# Mutating a nanobody against a GPP34 family phosphoprotein

The target is a GPP34 family phosphoprotein from unclassified Opitutales, possibly a single domain of it.

Target sequence: MLTFAEEITLLALDDKTGTLMHLPERSLDFALAGALMLELAFKGRIDTDEAFVEVLNRKPTGDVMLDQAMSLIPNTPNLTIQSALARIAKKGDHWERKTLDSLVSKGVLTKKEDKFLWVMRERTYPILDNEKVREVHERIRSDVMDSDLTPPPRDVALIALMNACELSSAVFTPDELEKYRDRIEKISKMDFIAQAVAHSISEIQNAILEVIAFSGI

Starting nanobody, numbered sequentially along the chain: EVQLVESGGGLVQPGGSLRLSCAASGFTVDEYLVAWFRQAPGKEREGVSGINRSDDTTYYADSVKGRFTISSDNAKNTVYLQMNSLRPEDTAVYYCARRNRGVSSGSSIDELFYWGKGTLVTVSS

In silico complex, binder last:
Amino acid sequence: MLTFAEEITLLALDDKTGTLMHLPERSLDFALAGALMLELAFKGRIDTDEAFVEVLNRKPTGDVMLDQAMSLIPNTPNLTIQSALARIAKKGDHWERKTLDSLVSKGVLTKKEDKFLWVMRERTYPILDNEKVREVHERIRSDVMDSDLTPPPRDVALIALMNACELSSAVFTPDELEKYRDRIEKISKMDFIAQAVAHSISEIQNAILEVIAFSGI
Amino acid sequence: EVQLVESGGGLVQPGGSLRLSCAASGFTVDEYLVAWFRQAPGKEREGVSGINRSDDTTYYADSVKGRFTISSDNAKNTVYLQMNSLRPEDTAVYYCARRNRGVSSGSSIDELFYWGKGTLVTVSS
């Protein structure tokens, strides 16, 4: 099973060049930070209440990235979700590298290094397993376009993250976005009462939208 | 607007020292990877040293390890490159650069960074 960070990364991957799409500055950093927070929420490590976040349980998850992200969230009264996102997003280069390397180790991508630049190599990540990349795109497209039902909770979270981080254009054509905008907004903002994590998905999405709007000015 | 202004270049004899400065505006140097690159005539631009204060990491090309030291002064929003034991092969235009977090690590070097205009270092007898 792919993580939220891995799936959002595949949505942002340009399959022709093997590089991630150009996005507004820090947009991918906050997408990865949001993905890590959502994964922690799904694992019961964090909870949100309105605009605030707390760590409920600091037991190691067994995932190095998640444990590192959790360590960046202090136990501070009234810690805002935006503050937690900003703390995690500061390490955006680290999360991007770790996520791409995880996809390589899972056989989804391969890594090709063209030049040595000491701290950064010019790298491409050619798709090795086209079925896994296509599956993520097709699943999100089907959830939005081929059904009026509520998607599974993890798909709701992924769609919310995609929408908050301006990645919808990577999955849908302009005509499809015009037609399905209301459906995408409904899914990404819906609080699914029967799901314990649904509240956290909505709160984390809203915090990402606020941070990106502030940074874009 | 992101701006990087290099200074401190000049002519120096082999074995000499120079200190380059990169005054930054439009961002805080402790939030991004800031790096020095150099380009000698007819050669590709190459990485020299980098500092990422968000995780307290410094980086050096093998050719400059032990001779060059990168540092920053957050109060002045400035990154420094102390260059000691200079050699003729260190002759190049030195550029300060800040990682552009709107592009991925797979992009070209020119797109991965915001670039200063450069400062010339000449090491000659």

All structures and effects described here are computed, not measured, and each outcome comes from comparing predicted interfaces.

## Y59N+G102Y

Y59N+G102Y is predicted to bind worse than the starting design, our first template. In the template, Tyr59 of CDR2 rests against the target's Trp118 and Val119, while Gly102 of CDR3 makes a backbone hydrogen bond with target Leu23. The candidate cannot be placed reliably. Asparagine offers less nonpolar surface, and a ring at 102 may crowd the close backbone approach, so either mutation could be responsible.

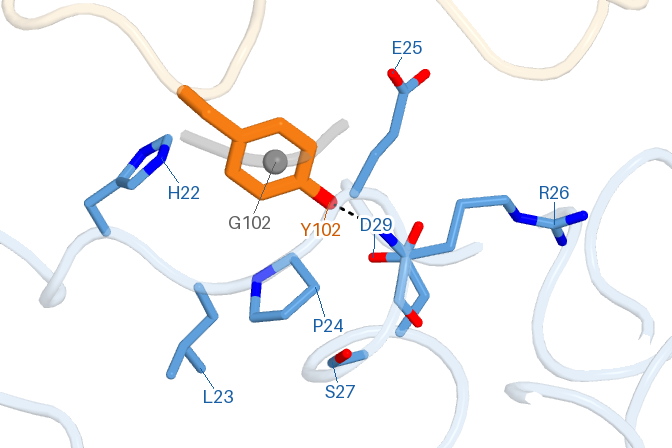
G102Y near target His22, Leu23 and Glu25, with the old side chain gray, the new one orange and target residues blue. Each close-up shows one of several predicted models, with close polar atoms joined by dashes; a bond that most other predictions lack is treated as absent in the text.

## E31W+Y59V

The pair E31W+Y59V is computed to be unfavorable. Glu31 in CDR1 only grazes the target's Lys90, but tryptophan replaces a complementary charge with bulk. Valine keeps position 59 hydrophobic, yet may be too short to reach target Trp118 and Val119. No dependable binding geometry emerges to test these ideas.

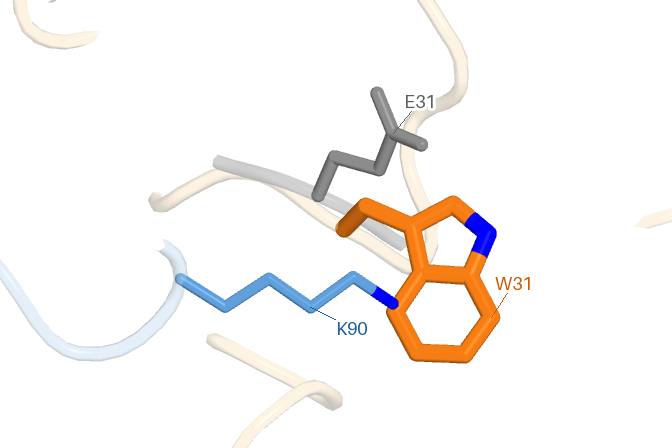
E31W beside target Lys90, with the candidate laid onto the template's pose.

## G50S+D55G

G50S+D55G, both in CDR2, is predicted to be deleterious. The original residues have only marginal contacts, Gly50 with target Trp118 and Asp55 with target Lys91, and the candidate's placement is uncertain. The contacts explain little here, although adding or removing a glycine can alter a loop's shape.

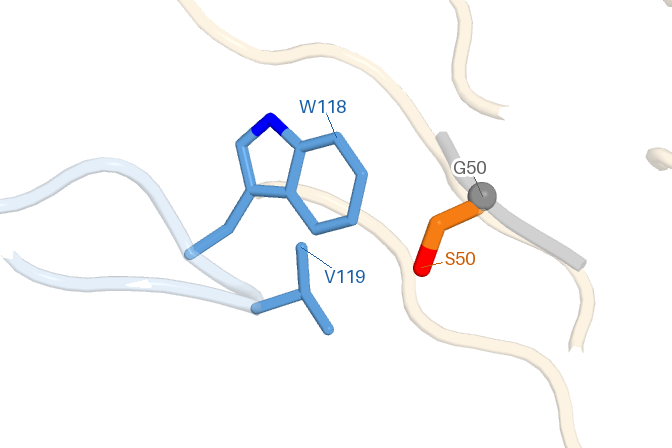
G50S near target Trp118 and Val119, superimposed on the template's pose.

## R99H+L112F

With R99H+L112F, the nanobody is predicted to bind worse. Both CDR3 residues lie against the target's Met120 in the template, whereas the candidate finds no convincing pose. Flexible aliphatic chains may fit around this methionine more easily than rigid rings.

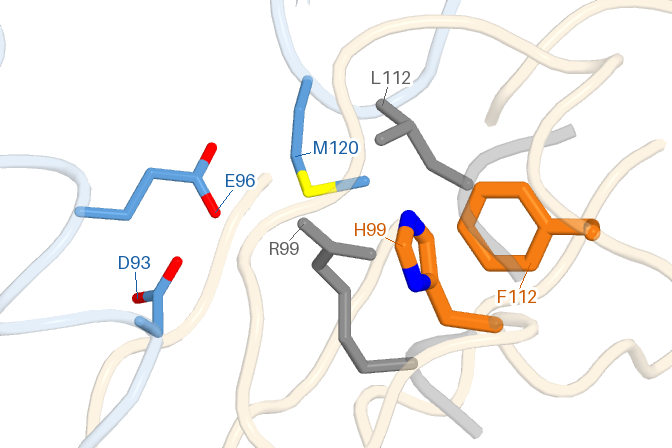
R99H+L112F with target Asp93, Glu96 and Met120.

## R101N+I109R

R101N+I109R is computed to be unfavorable. Arg101 in CDR3 forms salt bridges with the target's Asp29, Asp93 and Glu96, which a short, neutral asparagine cannot reproduce. Ile109 leans on target Leu117, so arginine there brings charge to a hydrophobic contact. Both are plausible losses, but the modelled complex is too uncertain to separate them.

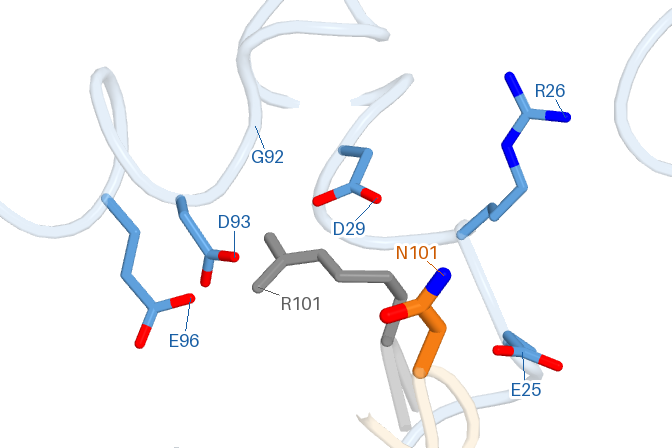
R101N near target Asp29, Asp93 and Glu96, overlaid on the template's pose.

## E31A+S105T

The combination E31A+S105T is predicted to be deleterious. Alanine removes the binder's negative charge near target Lys90. Ser105 in CDR3 hydrogen-bonds to target Glu96, and threonine keeps the hydroxyl while adding a methyl group. These modest changes leave no trustworthy pose, and this candidate alone cannot tell us which matters.

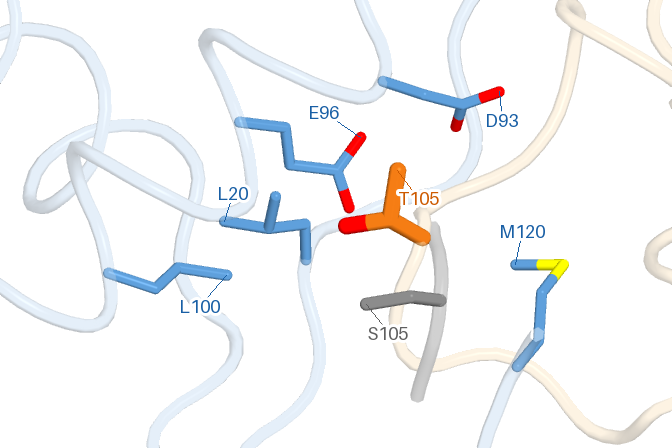
S105T near target Leu20, Asp93 and Glu96, laid onto the template's pose.

## R99I+V103I

R99I+V103I is predicted to bind worse. In the template, Arg99 contacts target Met120 and Val103 contacts target His22, but the candidate's docking is unresolved. Isoleucine shortens and neutralizes position 99 while enlarging position 103. Hydrophobicity alone does not appear to guarantee a fit for this loop.

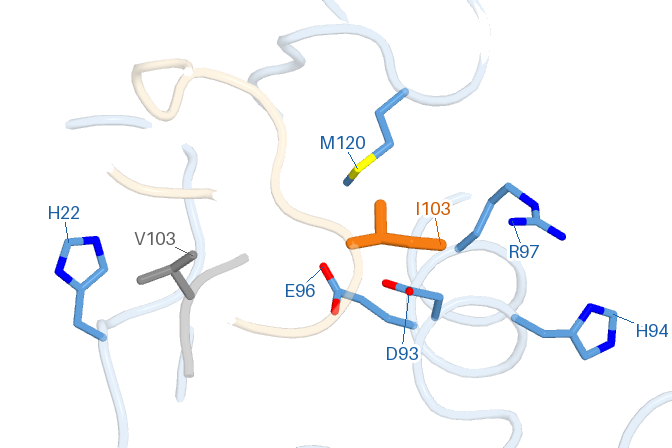
V103I with target His22, Asp93 and Glu96, superimposed on the template's pose.

## R98Q+F113L

The effect of R98Q+F113L is computed to be unfavorable. Glutamine cannot keep the salt bridge between binder Arg98 and target Glu25, while Phe113, also in CDR3, merely brushes target Met120. The lost charge pair is the more obvious suspect, though the candidate has no reliable pose and neither mutation is tested alone.

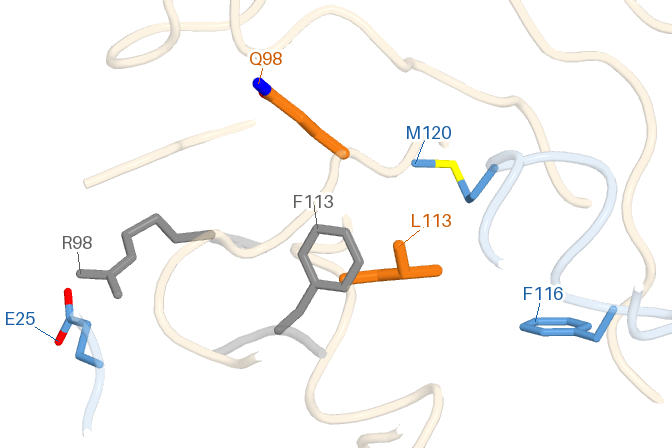
R98Q+F113L with target Glu25, Phe116 and Met120.

## E31D+S105T

E31D+S105T is predicted to be neutral, so the starting design remains the template. Asp31 forms a salt bridge with target Lys90, which Glu31 only approaches. Thr105 gives up the hydrogen bonds to target Glu96 and pairs its backbone with that of target Arg123.

This candidate differs from E31A+S105T only at position 31. With Thr105 present, aspartate therefore does better than alanine, probably because its charge complements the lysine.

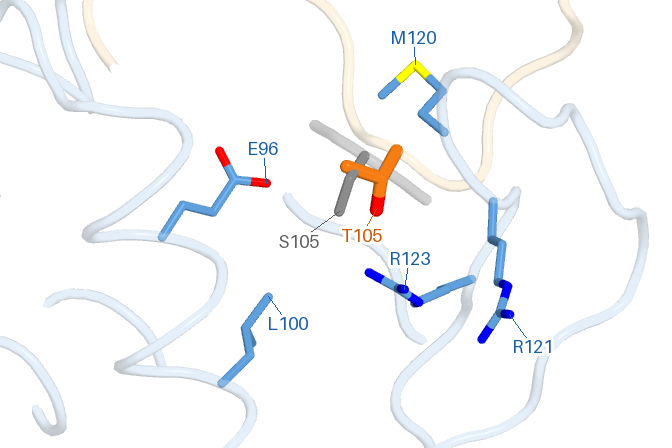
S105T with target Glu96, Met120 and Arg123.

## Y59M+R101K

Y59M+R101K is predicted to bind far better and becomes the template. Where Tyr59 covers target Trp118 and Val119, the flexible Met59 settles against Val119 and Met120. Lys101 keeps the salt bridges to target Asp29 and Asp93, but loses the one to Glu96 and lies near the like-charged Arg26.

The whole pose also shifts. Binder Asp30 now contacts target Lys90, and binder Arg53 and Ser54 gain hydrogen bonds to Lys91 and Lys90, respectively. Meanwhile, binder Leu33, Gly102 and Val103 lose their contacts with target Val119, Leu23 and His22. The gain may come from seating CDR1 and CDR2 against the helical stretch around Lys90, and neither mutation can be credited alone.

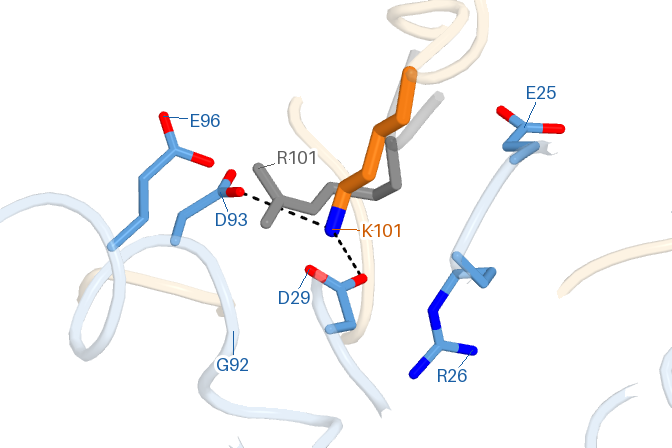
R101K among target Glu25, Arg26, Asp29, Asp93 and Glu96.

## R53Q+K101R

Against this new template, R53Q+K101R is computed to be unfavorable. Gln53 in CDR2 preserves the hydrogen bond to target Lys91, as expected for a bond made by the binder's backbone. Arg101 regains the salt bridge to target Glu96, and binder Ile109 returns to Leu117. However, binder Asp30 loses Lys90 and binder Phe113 loses Trp118.

An extra salt bridge need not improve the predicted interface as a whole. Lysine may suit this pose better, but the accompanying R53Q prevents a firm conclusion.

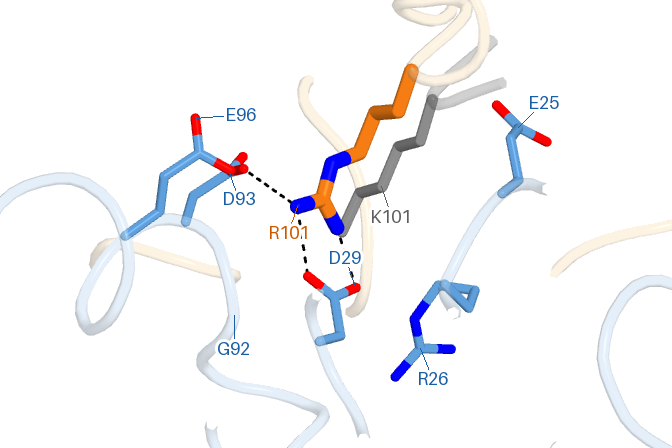
K101R with target Asp29, Asp93 and Glu96.

## S54V+I109G

S54V+I109G is predicted to be strongly deleterious. Ser54 in CDR2 hydrogen-bonds to the backbone of target Lys90, Gly92 and Asp93, and its own backbone pairs with that of His94. Valine has no hydroxyl and is bulkier, a poor match for such a snug polar site. Glycine also removes the side chain with which Ile109 meets target Trp118 in this template. No credible pose remains, and both losses may contribute.

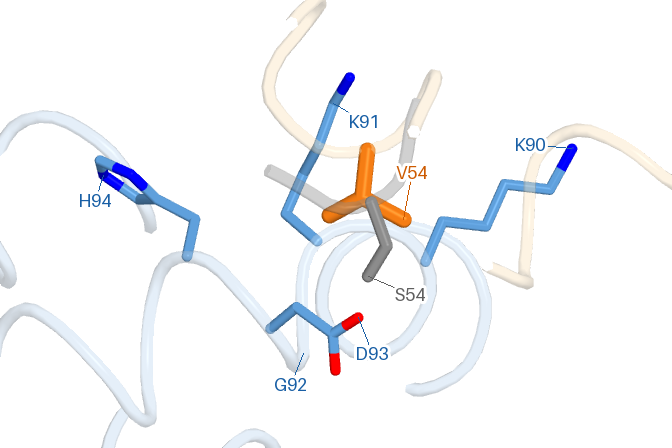
S54V beside target Lys90 through His94, overlaid on the template's pose.

## V29I+F113Y

V29I+F113Y is predicted to be beneficial and is carried forward into the template. Position 29 in CDR1 has no persistent target contact as either valine or isoleucine. Phe113 lies against target Trp118, whereas Tyr113 only skims Leu117, Met120 and Glu122.

The gains appear elsewhere. Binder Arg99 forms a salt bridge with target Glu122, Lys101 presses against target Asp29, and Gly102 recovers its backbone bond to Leu23, although framework Phe37 loses Trp118. The mutations may act indirectly by adjusting the loops, since their own contacts do not explain the result.

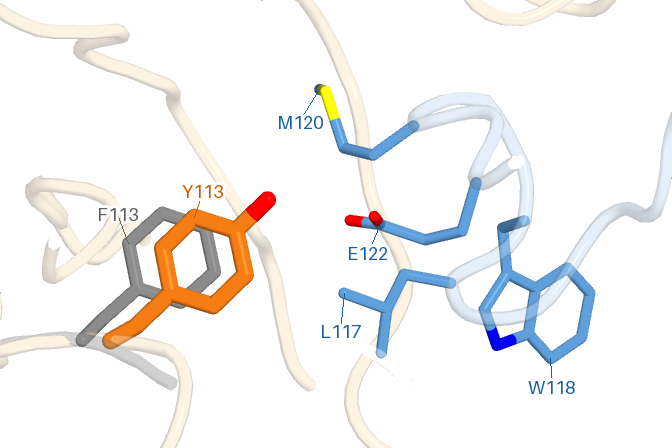
F113Y with target Leu117, Trp118, Met120 and Glu122.

## S104P+S107Y

S104P+S107Y, both in CDR3, is predicted to bind far worse. Ser104 hydrogen-bonds to target Thr19, Leu20 and His22. Proline has neither a hydroxyl nor a backbone NH, and simply rests against Leu20. Position 107 exchanges a glancing contact with target His22 for equally faint ones with Met120, Arg121 and Glu122.

The pose moves. Binder Arg99 switches from target Glu122 to Asp93 and Leu112 gains Met120, but Val103 loses His22 and Ser105 loses Glu122. Disruption of the Ser104 bonds is a likely cause, though the tyrosine may contribute.

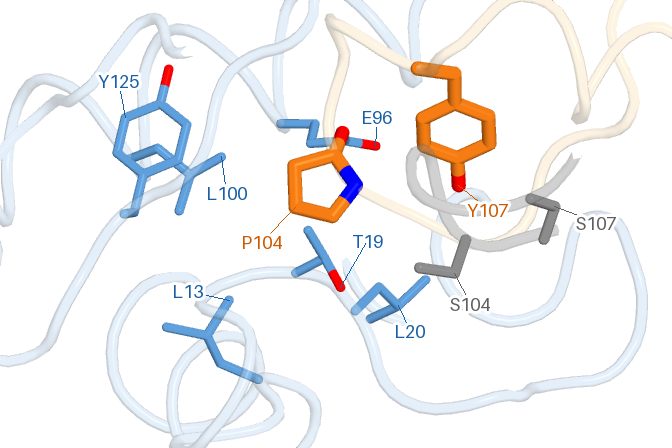
S104P+S107Y near target Thr19, Leu20 and Glu96, with the template laid onto the candidate's pose.

## The final design

The best design carries V29I+Y59M+R101K+F113Y. It is predicted to bind far better than the starting nanobody, and its interface is modelled with confidence.

Final sequence: EVQLVESGGGLVQPGGSLRLSCAASGFTIDEYLVAWFRQAPGKEREGVSGINRSDDTTMYADSVKGRFTISSDNAKNTVYLQMNSLRPEDTAVYYCARRNKGVSSGSSIDELYYWGKGTLVTVSS

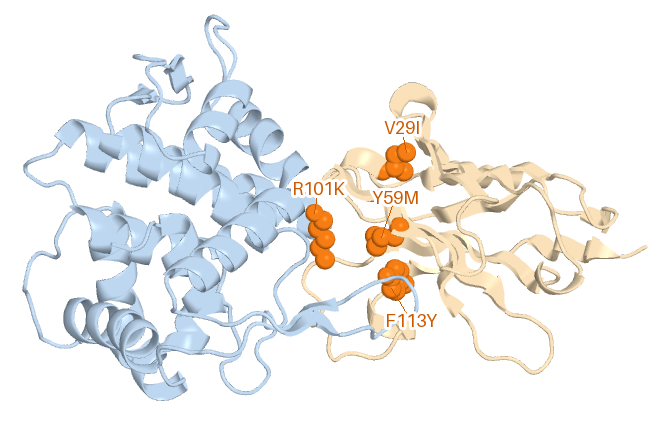
The whole final complex, with the target pale blue, the binder pale orange and the side chains that differ from the start as orange spheres.

## What this target wants from a binder

The predictions favor matched charges. Binder Lys101 pairs with target Asp29 and Asp93, Arg98 with Glu25, and Arg99 with Glu122. Acidic binder residues complete the pattern, with Asp30 meeting Lys90, Glu31 meeting Arg26 and Asp56 meeting Lys91.

They also favor small residues where the binder approaches the target's backbone: Ser54 at the helical stretch from Lys90 to His94, and Gly102 and Ser104 at the loop from Thr19 to Leu23. The target's hydrophobic loop calls for aliphatic partners, with binder Met59 against Val119 and Met120, and Ile109 against Leu117. Ile29 and Tyr113 are worth keeping together, despite making little direct contact.

Changes to avoid include removing the positive charge at 98, 99 or 101, replacing the serine at 54 or 104 with a nonpolar residue, adding bulk at 102, shortening 59, and stripping or charging the side chain at 109. Because every candidate carries paired mutations, these position-by-position preferences remain inferences from the predictions.